Designing a minibinder for PTS sugar transporter subunit IIA

The target is PTS sugar transporter subunit IIA from Butyricicoccus.

Target sequence: MTTATFDFMAPATGKCVPIEAVHHSLSDRTLGEGIAIFPNNNTVVAPCNGVITRVSDHAVTLFDSEHDIELLLTADMEAQHHDFQLHVKAGQTVTTGTELFSCDVAAIKAQGGYVDFSCIVTNLPAEEVSVCAGDVETGKTRMFSCSCPMV

Starting binder sequence: RKFTKKEIKGIMDHVRREYRRSSREGKNAVVRIRELIVFIEPGKPLILRDKNGNTRIIAFAELVEVLEQQ

Co-folded model of the target and the binder:
């Protein structure tokens, strides 16, 4: 029996850290293993093909049925600023690069506010997810790799 | 009576391992959590049966919310 590693590219541009490094509720990995990006851009894009299975306040759930991977993509941001925009809805099929949501990162930072964009693999044990840290660019830099069954 | 955070994480890790095993083997699985039943089918989202017998499709993140309400 053989497994393959699939790379997921960064959904935003900025400084990527393991989710354990943030100072909010996602850091305990109850929702899964992943990364947070301290962004230099406003938009989060789909890191893979799939179906949007749920949208909620500042969050999108994306299911990749080809790899059996569920992703939670969230914005953790100061609530004072109301420029968050969803670009997708539940049931929508998306491809890599489809815009999922955006907010005005520069405006939040100018007010001294906090913002990160996080991507969590919710349905894999942590040992099956290898995260990458450092500077990332949307669609170009690997943020993490997951093990998938090939056969 | 309520699950602790550590218990919820342990439960979620168990469901994740069962989901991964199901995906690898191409076989359905069932996980019981008190009166809740989680049905696992490869390539599909989870199905939850609640204590009243009602079923619905849920995301993994949604299961965390359900466990927090127990």
């Amino acid at each position: 029996m053989t497994t393959a590693t699939f790379d997921f590219m960064a959904p935003a541009t900025g400084k990527c850290v393991p989710i354990e490094a943030v100072h909010h509720s996602l850091s305990d990995r109850t929702l899964g293993e992943g990364i947070a990006i301290f962004p230099n851009n406003n938009t989060v894009v789909a890191p893979c093909n799939g179906v949007i299975t749920r949208v909620s306040d500042h969050a999108v759930t994306l299911f990749d049925s080809e790899h059996d991977i569920e992703l939670l993509l969230t914005a953790d941001m100061e609530a004072q600023h109301h420029d968050f925009q969803l670009h997708v809805k539940a049931g929508q099929t998306v491809t890599t690069g489809t815009e999922l949501f955006s907010c005005d990162v520069a405006a939040i930072k100018a007010q001294g506010g906090y913002v990160d964009f996080s991507c969590i693999v919710t349905n894999l044990p942590a040992e099956e997810v290898s995260v990458c840290a450092g500077d990332v660019e949307t669609g170009k830099t690997r943020m993490f790799s997951c093990s998938c069954p090939m056969v | 009576r309520k699950f602790t955070k550590k218990e919820i994480k342990g439960i979620m890790d168990h469901v994740r391992r069962e989901y991964r095993r199901s995906s690898r083997e191409g076989k359905n699985a069932v996980v019981r959590i008190r009166e809740l039943i989680v049905f696992i089918e490869p390539g599909k989202p989870l199905i939850l049966r609640d204590k009243n017998g009602n079923t619905r499709i849920i995301a993994f993140a949604e299961l965390v919310e359900v466990l927090e309400q127990q």

Every structure and effect on binding described here is computed, not measured in an experiment.

1. Problem: What do R17→Y and Y19→T, both in the binder's first helix, do to the starting design? Solution: The variant ranks worse and is dropped. R17 forms a salt bridge with target E127 and lies against P125, whereas tyrosine only grazes P125. The shorter T19 gives up Y19's contact with target D68 and hardly reaches N123. Either loss could matter.

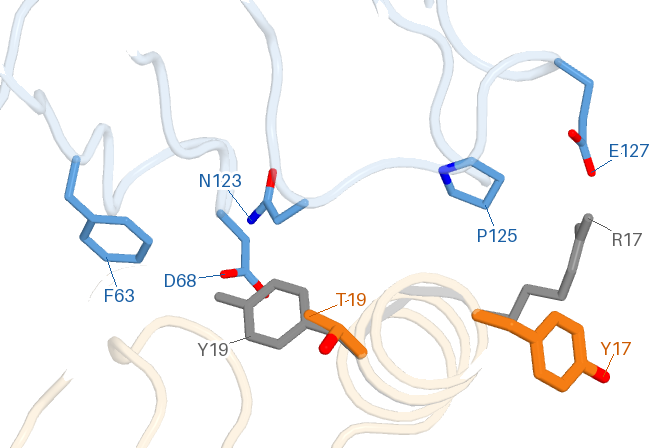
R17→Y and Y19→T near target D68, N123, P125 and E127, with old side chains gray, new ones orange and target residues blue. Only one of the repeated predictions is pictured each time, with dashes for its possible hydrogen bonds; the discussion ignores those that don't recur across predictions.

2. Problem: How does the binder fare with R16→K in the first helix and E62→M in the second? Solution: It ranks far lower, so the starting design stays. R16 hydrogen-bonds to the target backbone at T30, L31 and T122 and rests along N123, L124 and P125. Lysine keeps only the L31 bond and the N123 contact, suggesting that charge alone cannot replace arginine's branched set of donors. M62 still touches target R54, but without a complementary charge.

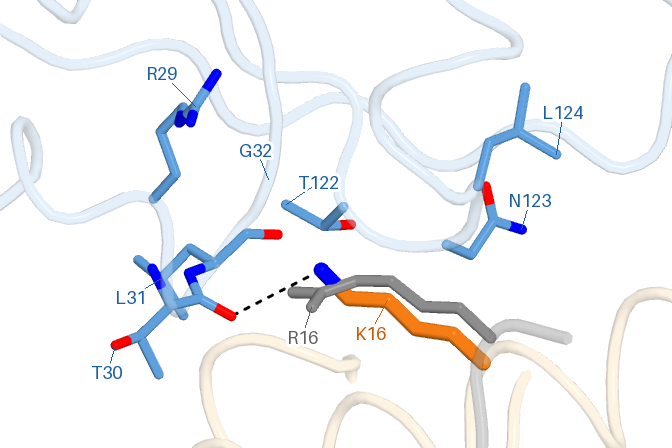
R16→K beside target T30, L31, T122, N123 and L124.

3. Problem: What if the same binder positions take R16→N and E62→G? Solution: The pair is expected to hurt greatly and is discarded. No reliable binding arrangement emerges. Asparagine is probably too short to span the target loops that R16 joins, while glycine removes the side chain facing target R54 and may loosen the second helix.

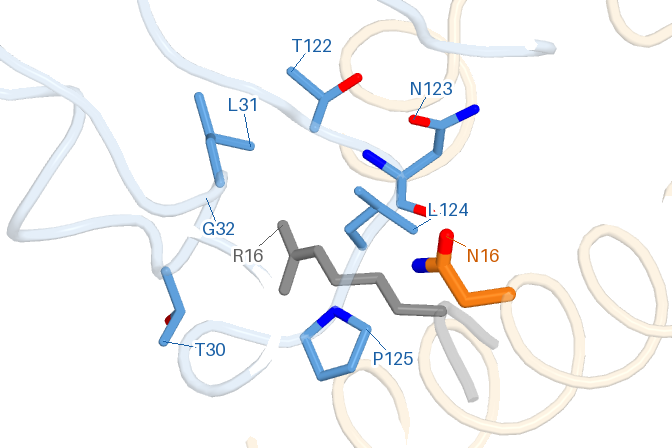
R16→N with target T30, L31, T122 and N123.

4. Problem: What follows from the binder mutations R17→N and E62→R? Solution: They are predicted to weaken binding sharply and are not kept. The binder's placement is uncertain, so explanations rest on the old contacts. Asparagine cannot form R17's salt bridge with target E127, and R62 would bring a positive charge toward target R54.

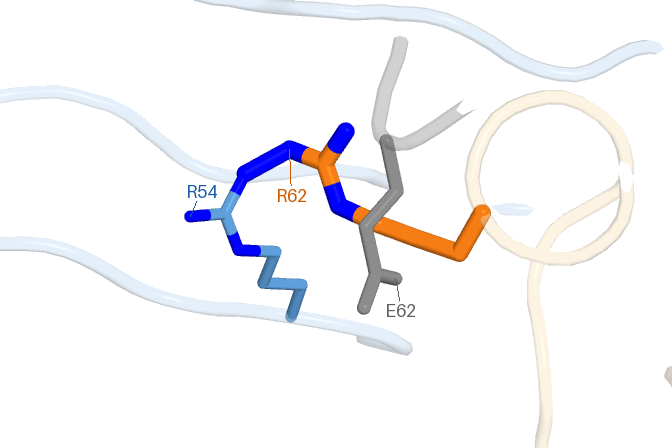
E62→R and target R54.

5. Problem: How do K9→S and R17→Q affect the binder's first helix? Solution: This version ranks lower and is set aside. K9 leans on target R29, while the small serine merely brushes T30. Glutamine loses the salt bridge to target E127 and most of the P125 contact. Losing that charge pair is a plausible cost common to the tyrosine, asparagine and glutamine variants.

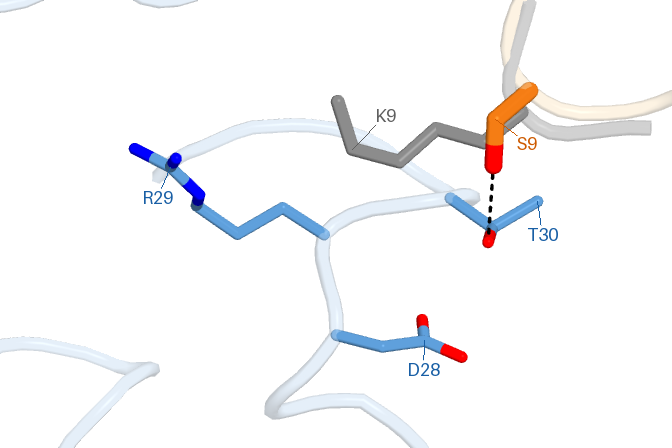
K9→S near target D28, R29 and T30.

6. Problem: What happens with R24→F in the binder's first helix and K44→F in a loop? Solution: The result ranks far worse, with no dependable model of the complex, and the starting design remains. R24 pairs with target E128 and touches M1 and P149, while K44 only skims target F63. Removing the R24 salt bridge seems the likelier cause, though neither mutation is tried alone.

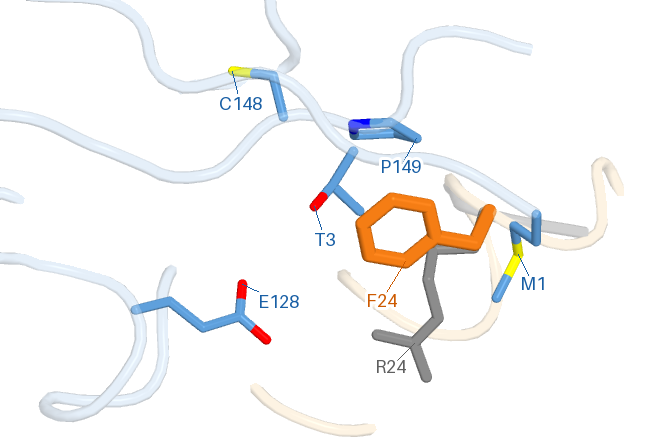
R24→F, overlaid on the earlier design's pose, with target M1, E128 and P149.

7. Problem: What is the effect of S23→R in the binder's first helix with A59→T just before the second? Solution: Together they are predicted to strengthen binding, giving a new best design so far. S23's hydrogen bond to target D68 becomes a salt bridge, and the longer arginine also reaches P149 and V151. Threonine settles against target T61 and E70, which alanine scarcely meets. Binder Y19 gains a hydrogen bond to D68 as G43 loses one. Both mutations may contribute.

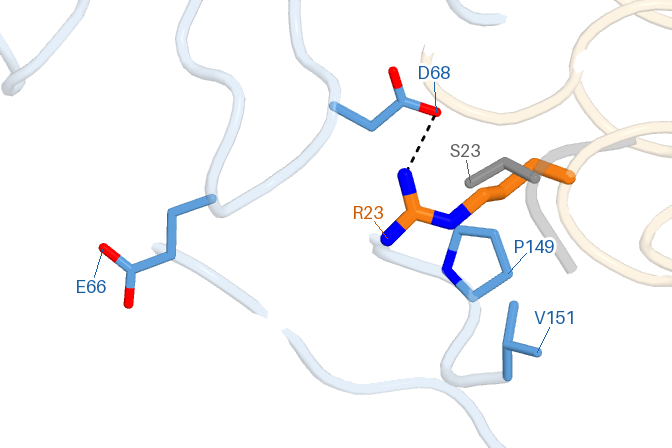
S23→R among target D68, P149 and V151.

8. Problem: How does this updated binder respond to R16→Y and E62→D? Solution: It ranks far lower, and neither mutation is retained. The complex cannot be modelled with confidence. Tyrosine is unlikely to reproduce R16's hydrogen bonds to the target backbone. Aspartate keeps the negative charge but may be too short for the salt bridge that E62 now makes with target R54.

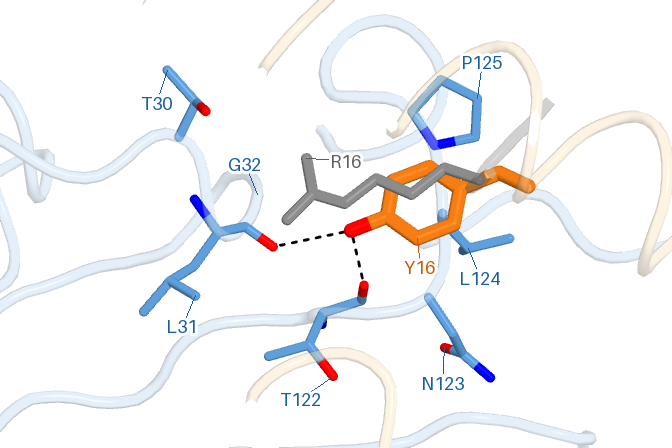
R16→Y with target T30, L31, T122 and P125.

9. Problem: What comes of K5→S in the binder's first helix and G43→I in a loop? Solution: The ranking is about the same, and the best design so far stands. Serine gives up K5's salt bridge with target D28, although binder K9 gains contact with that residue and may compensate. G43 only grazes target D68 at this stage, and isoleucine finds no lasting partner.

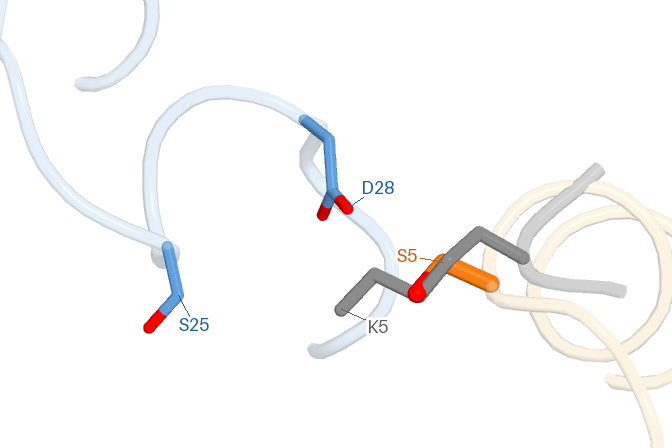
K5→S near target S25 and D28.

10. Problem: What do F60→Y and E65→Q do in the binder's second helix? Solution: Little change in binding is predicted, and they are not adopted. Tyrosine preserves F60's backbone hydrogen bond to target E70 and its fit against E70, T122 and N123. Glutamine loses the salt bridge to target R54, but binder I57 and T59 now engage that arginine, perhaps offsetting the loss.

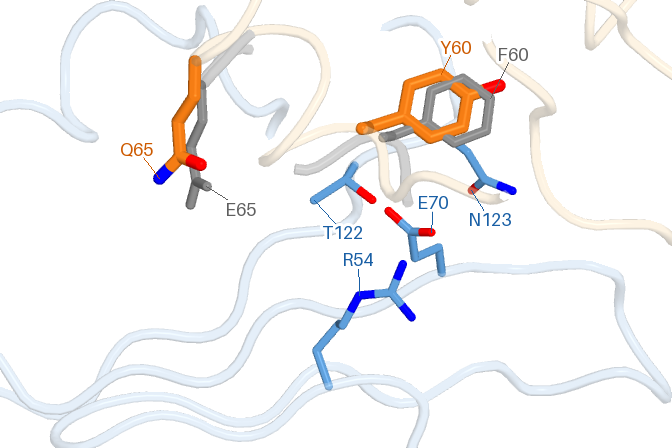
F60→Y and E65→Q with target R54, E70, T122 and N123.

11. Problem: How does the binder do with R16→V and, in its second helix, A61→W? Solution: The combination is predicted to diminish binding and is dropped. Valine still touches target N123, L124 and P125, but its side chain cannot make R16's hydrogen bonds. Tryptophan keeps the backbone bond to target E70 and reaches the hydrophobic L26, L31 and L72. That added contact apparently does not repay the losses.

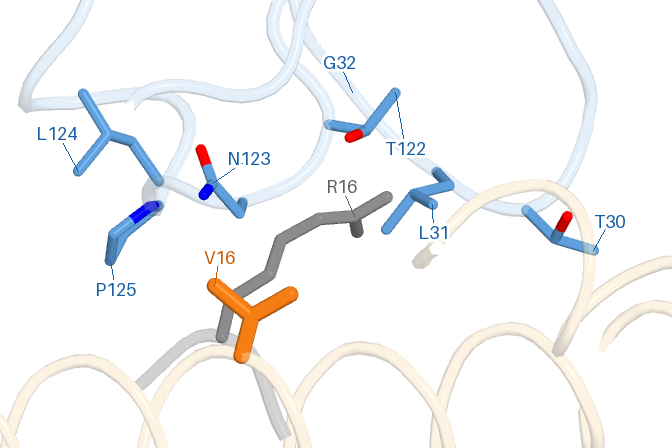
R16→V beside target L31, T122, N123, L124 and P125.

12. Problem: What about the binder mutations K9→R and A61→Y? Solution: The variant ranks about level with the best design so far, which stays. R9 adds a hydrogen bond to the backbone of target D28 but sits near the similarly charged R29. Y61 lies against target L31 and L72, while binder T59 loses touch with target T61. Gains and costs may cancel.

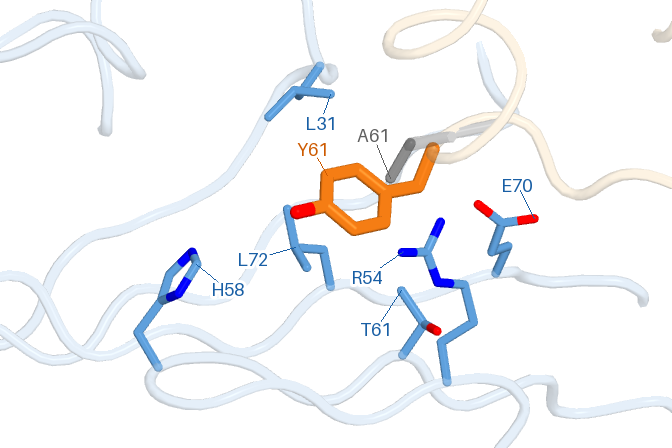
A61→Y near target L31, E70 and L72.

13. Problem: How do K5→R and R20→H alter the binder's first helix? Solution: They are predicted to boost binding, and both join the best design so far. R5 keeps the salt bridge with target D28 and adds hydrogen bonds to T30 and the backbone of S25. Histidine gives up R20's salt bridge with target E128 and its contacts with L124 and C148, nestling against P125, E128 and P149. R5's richer bonding is an appealing explanation, but its share is not isolated.

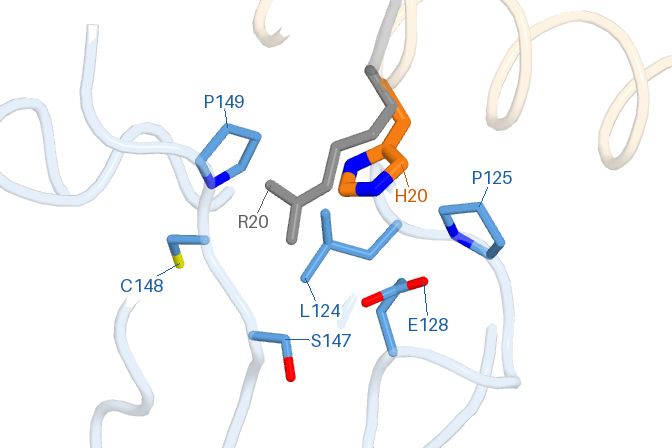
R20→H among target L124, P125, E128, C148 and P149.

14. Problem: What results from E25→M in the binder's first helix and E65→V in its second? Solution: The ranking hardly moves, so neither is carried forward. Binder position 25 has no persistent target contact with either side chain. Valine loses the salt bridge to target R54, and binder I57 and T59 again pick up contacts there. Together with step 10, this suggests that E65 is dispensable.

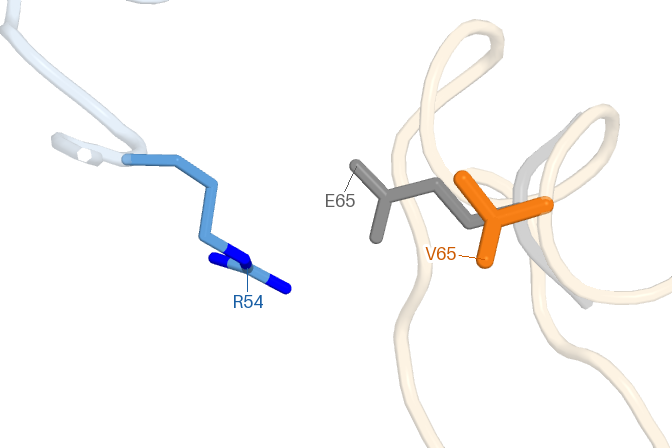
E65→V and target R54.

15. Problem: What happens when the binder takes R5→D and F60→W? Solution: It ranks far worse, and both are rejected. Aspartate loses R5's salt bridge and hydrogen bonds, and only skims target D28 and T30. Tryptophan retains F60's contacts with target E70, T122 and N123. That points to position 5, although a cost from the larger ring cannot be excluded.

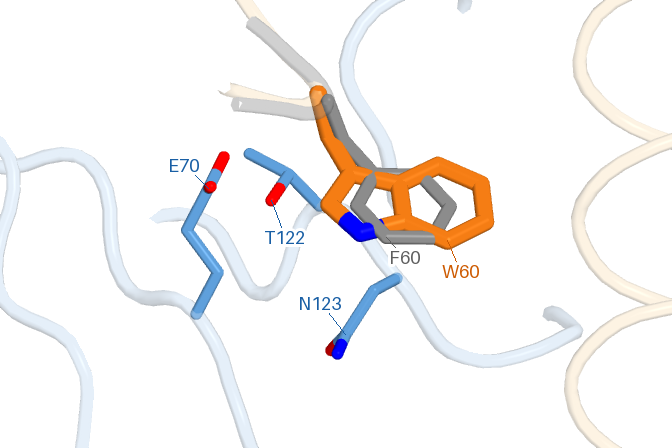
F60→W against target E70, T122 and N123.

16. Problem: How do R16→E and F60→R affect the binder? Solution: They are expected to hurt severely and are left behind. No trustworthy placement is found. Glutamate cannot donate hydrogen bonds to the target's backbone carbonyls as R16 does, and arginine removes the aromatic ring lying against target T122 and N123. Both changes could disrupt the interface.

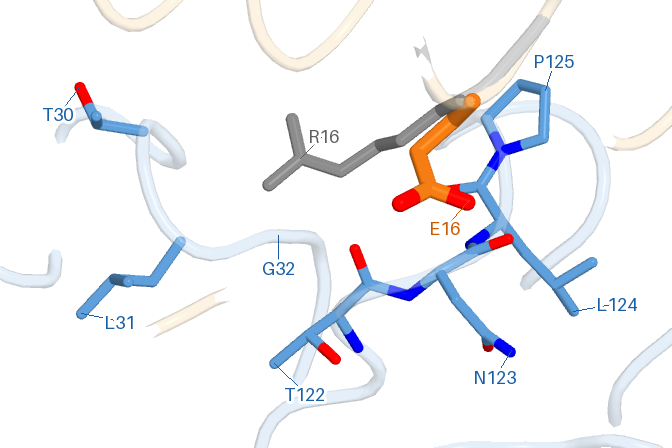
R16→E, overlaid on the earlier design's pose, with target T30, L31, T122 and N123.

17. Problem: What does K9→R do when paired with Y19→K in the binder's first helix? Solution: The pair ranks higher and becomes the best design so far. R9 again bonds to the backbone of target D28, despite nearby R29. K19 replaces tyrosine's hydrogen bond to target D68 with a salt bridge. Binder R23 gains hydrogen bonds to the target backbone at D68 and N123, and G43 regains its bond to D68. The level result in step 12 hints that K19 matters, but the background and partner mutation differ.

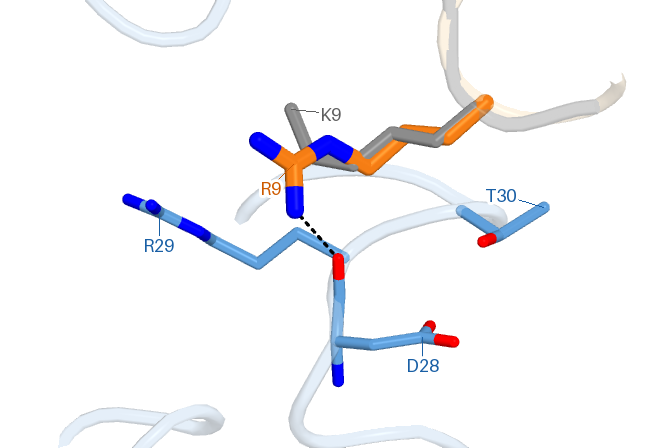
K9→R beside target D28, R29 and T30.

18. Problem: What is the effect of the binder mutations R5→E and G43→D? Solution: They are predicted to weaken binding greatly and are not kept. E5 trades R5's bonds for a negative charge near target D28. D43 loses the backbone bond to target D68 and brings another negative charge beside it. Repulsion at either site could explain the drop.

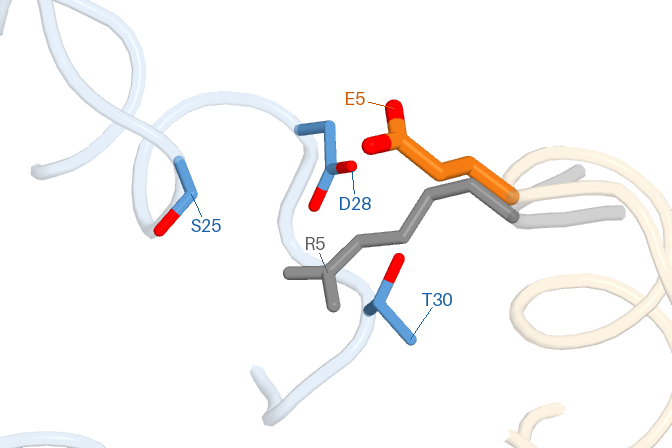
R5→E near target S25, D28 and T30.

The best design overall comes from step 17 and carries K5→R, K9→R, Y19→K, R20→H, S23→R and A59→T. It ranks far better than the start, and its interface is predicted with confidence.

Final binder sequence: RKFTRKEIRGIMDHVRREKHRSRREGKNAVVRIRELIVFIEPGKPLILRDKNGNTRIITFAELVEVLEQQ

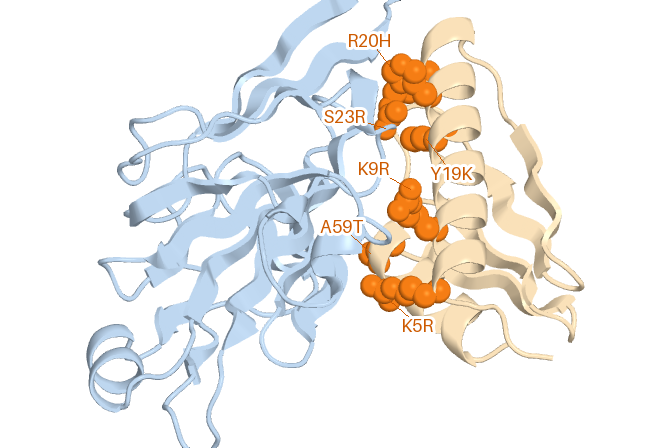
The final complex, with the target pale blue, the binder pale orange and side chains that differ from the start as orange spheres.

The predictions favor a first helix rich in positive side chains and hydrogen-bond donors, though every mutation is tried in a pair, so individual roles are inferred. Binder R16 appears central, joining the target loops around L31 and T122. Arginine also suits binder position 5, facing target D28, and position 17, facing E127. Binder K19 and R23 complement target D68, while R9 bonds to the backbone of D28. Binder H20 and R24 cover target P149.

In and around the second helix, the predictions favor T59 against target T61 and E70, phenylalanine or tyrosine at binder position 60, and E62 opposite target R54, although E62 is only ever changed alongside R16 or R17. Binder V64 supplies hydrophobic contact with target T30 and L31. Binder positions 25 and 65 look tolerant, and an aromatic ring at 61 brings no clear gain. The changes to avoid are replacing binder R16, R17, R24 or E62, and placing acidic side chains near target D28 or D68.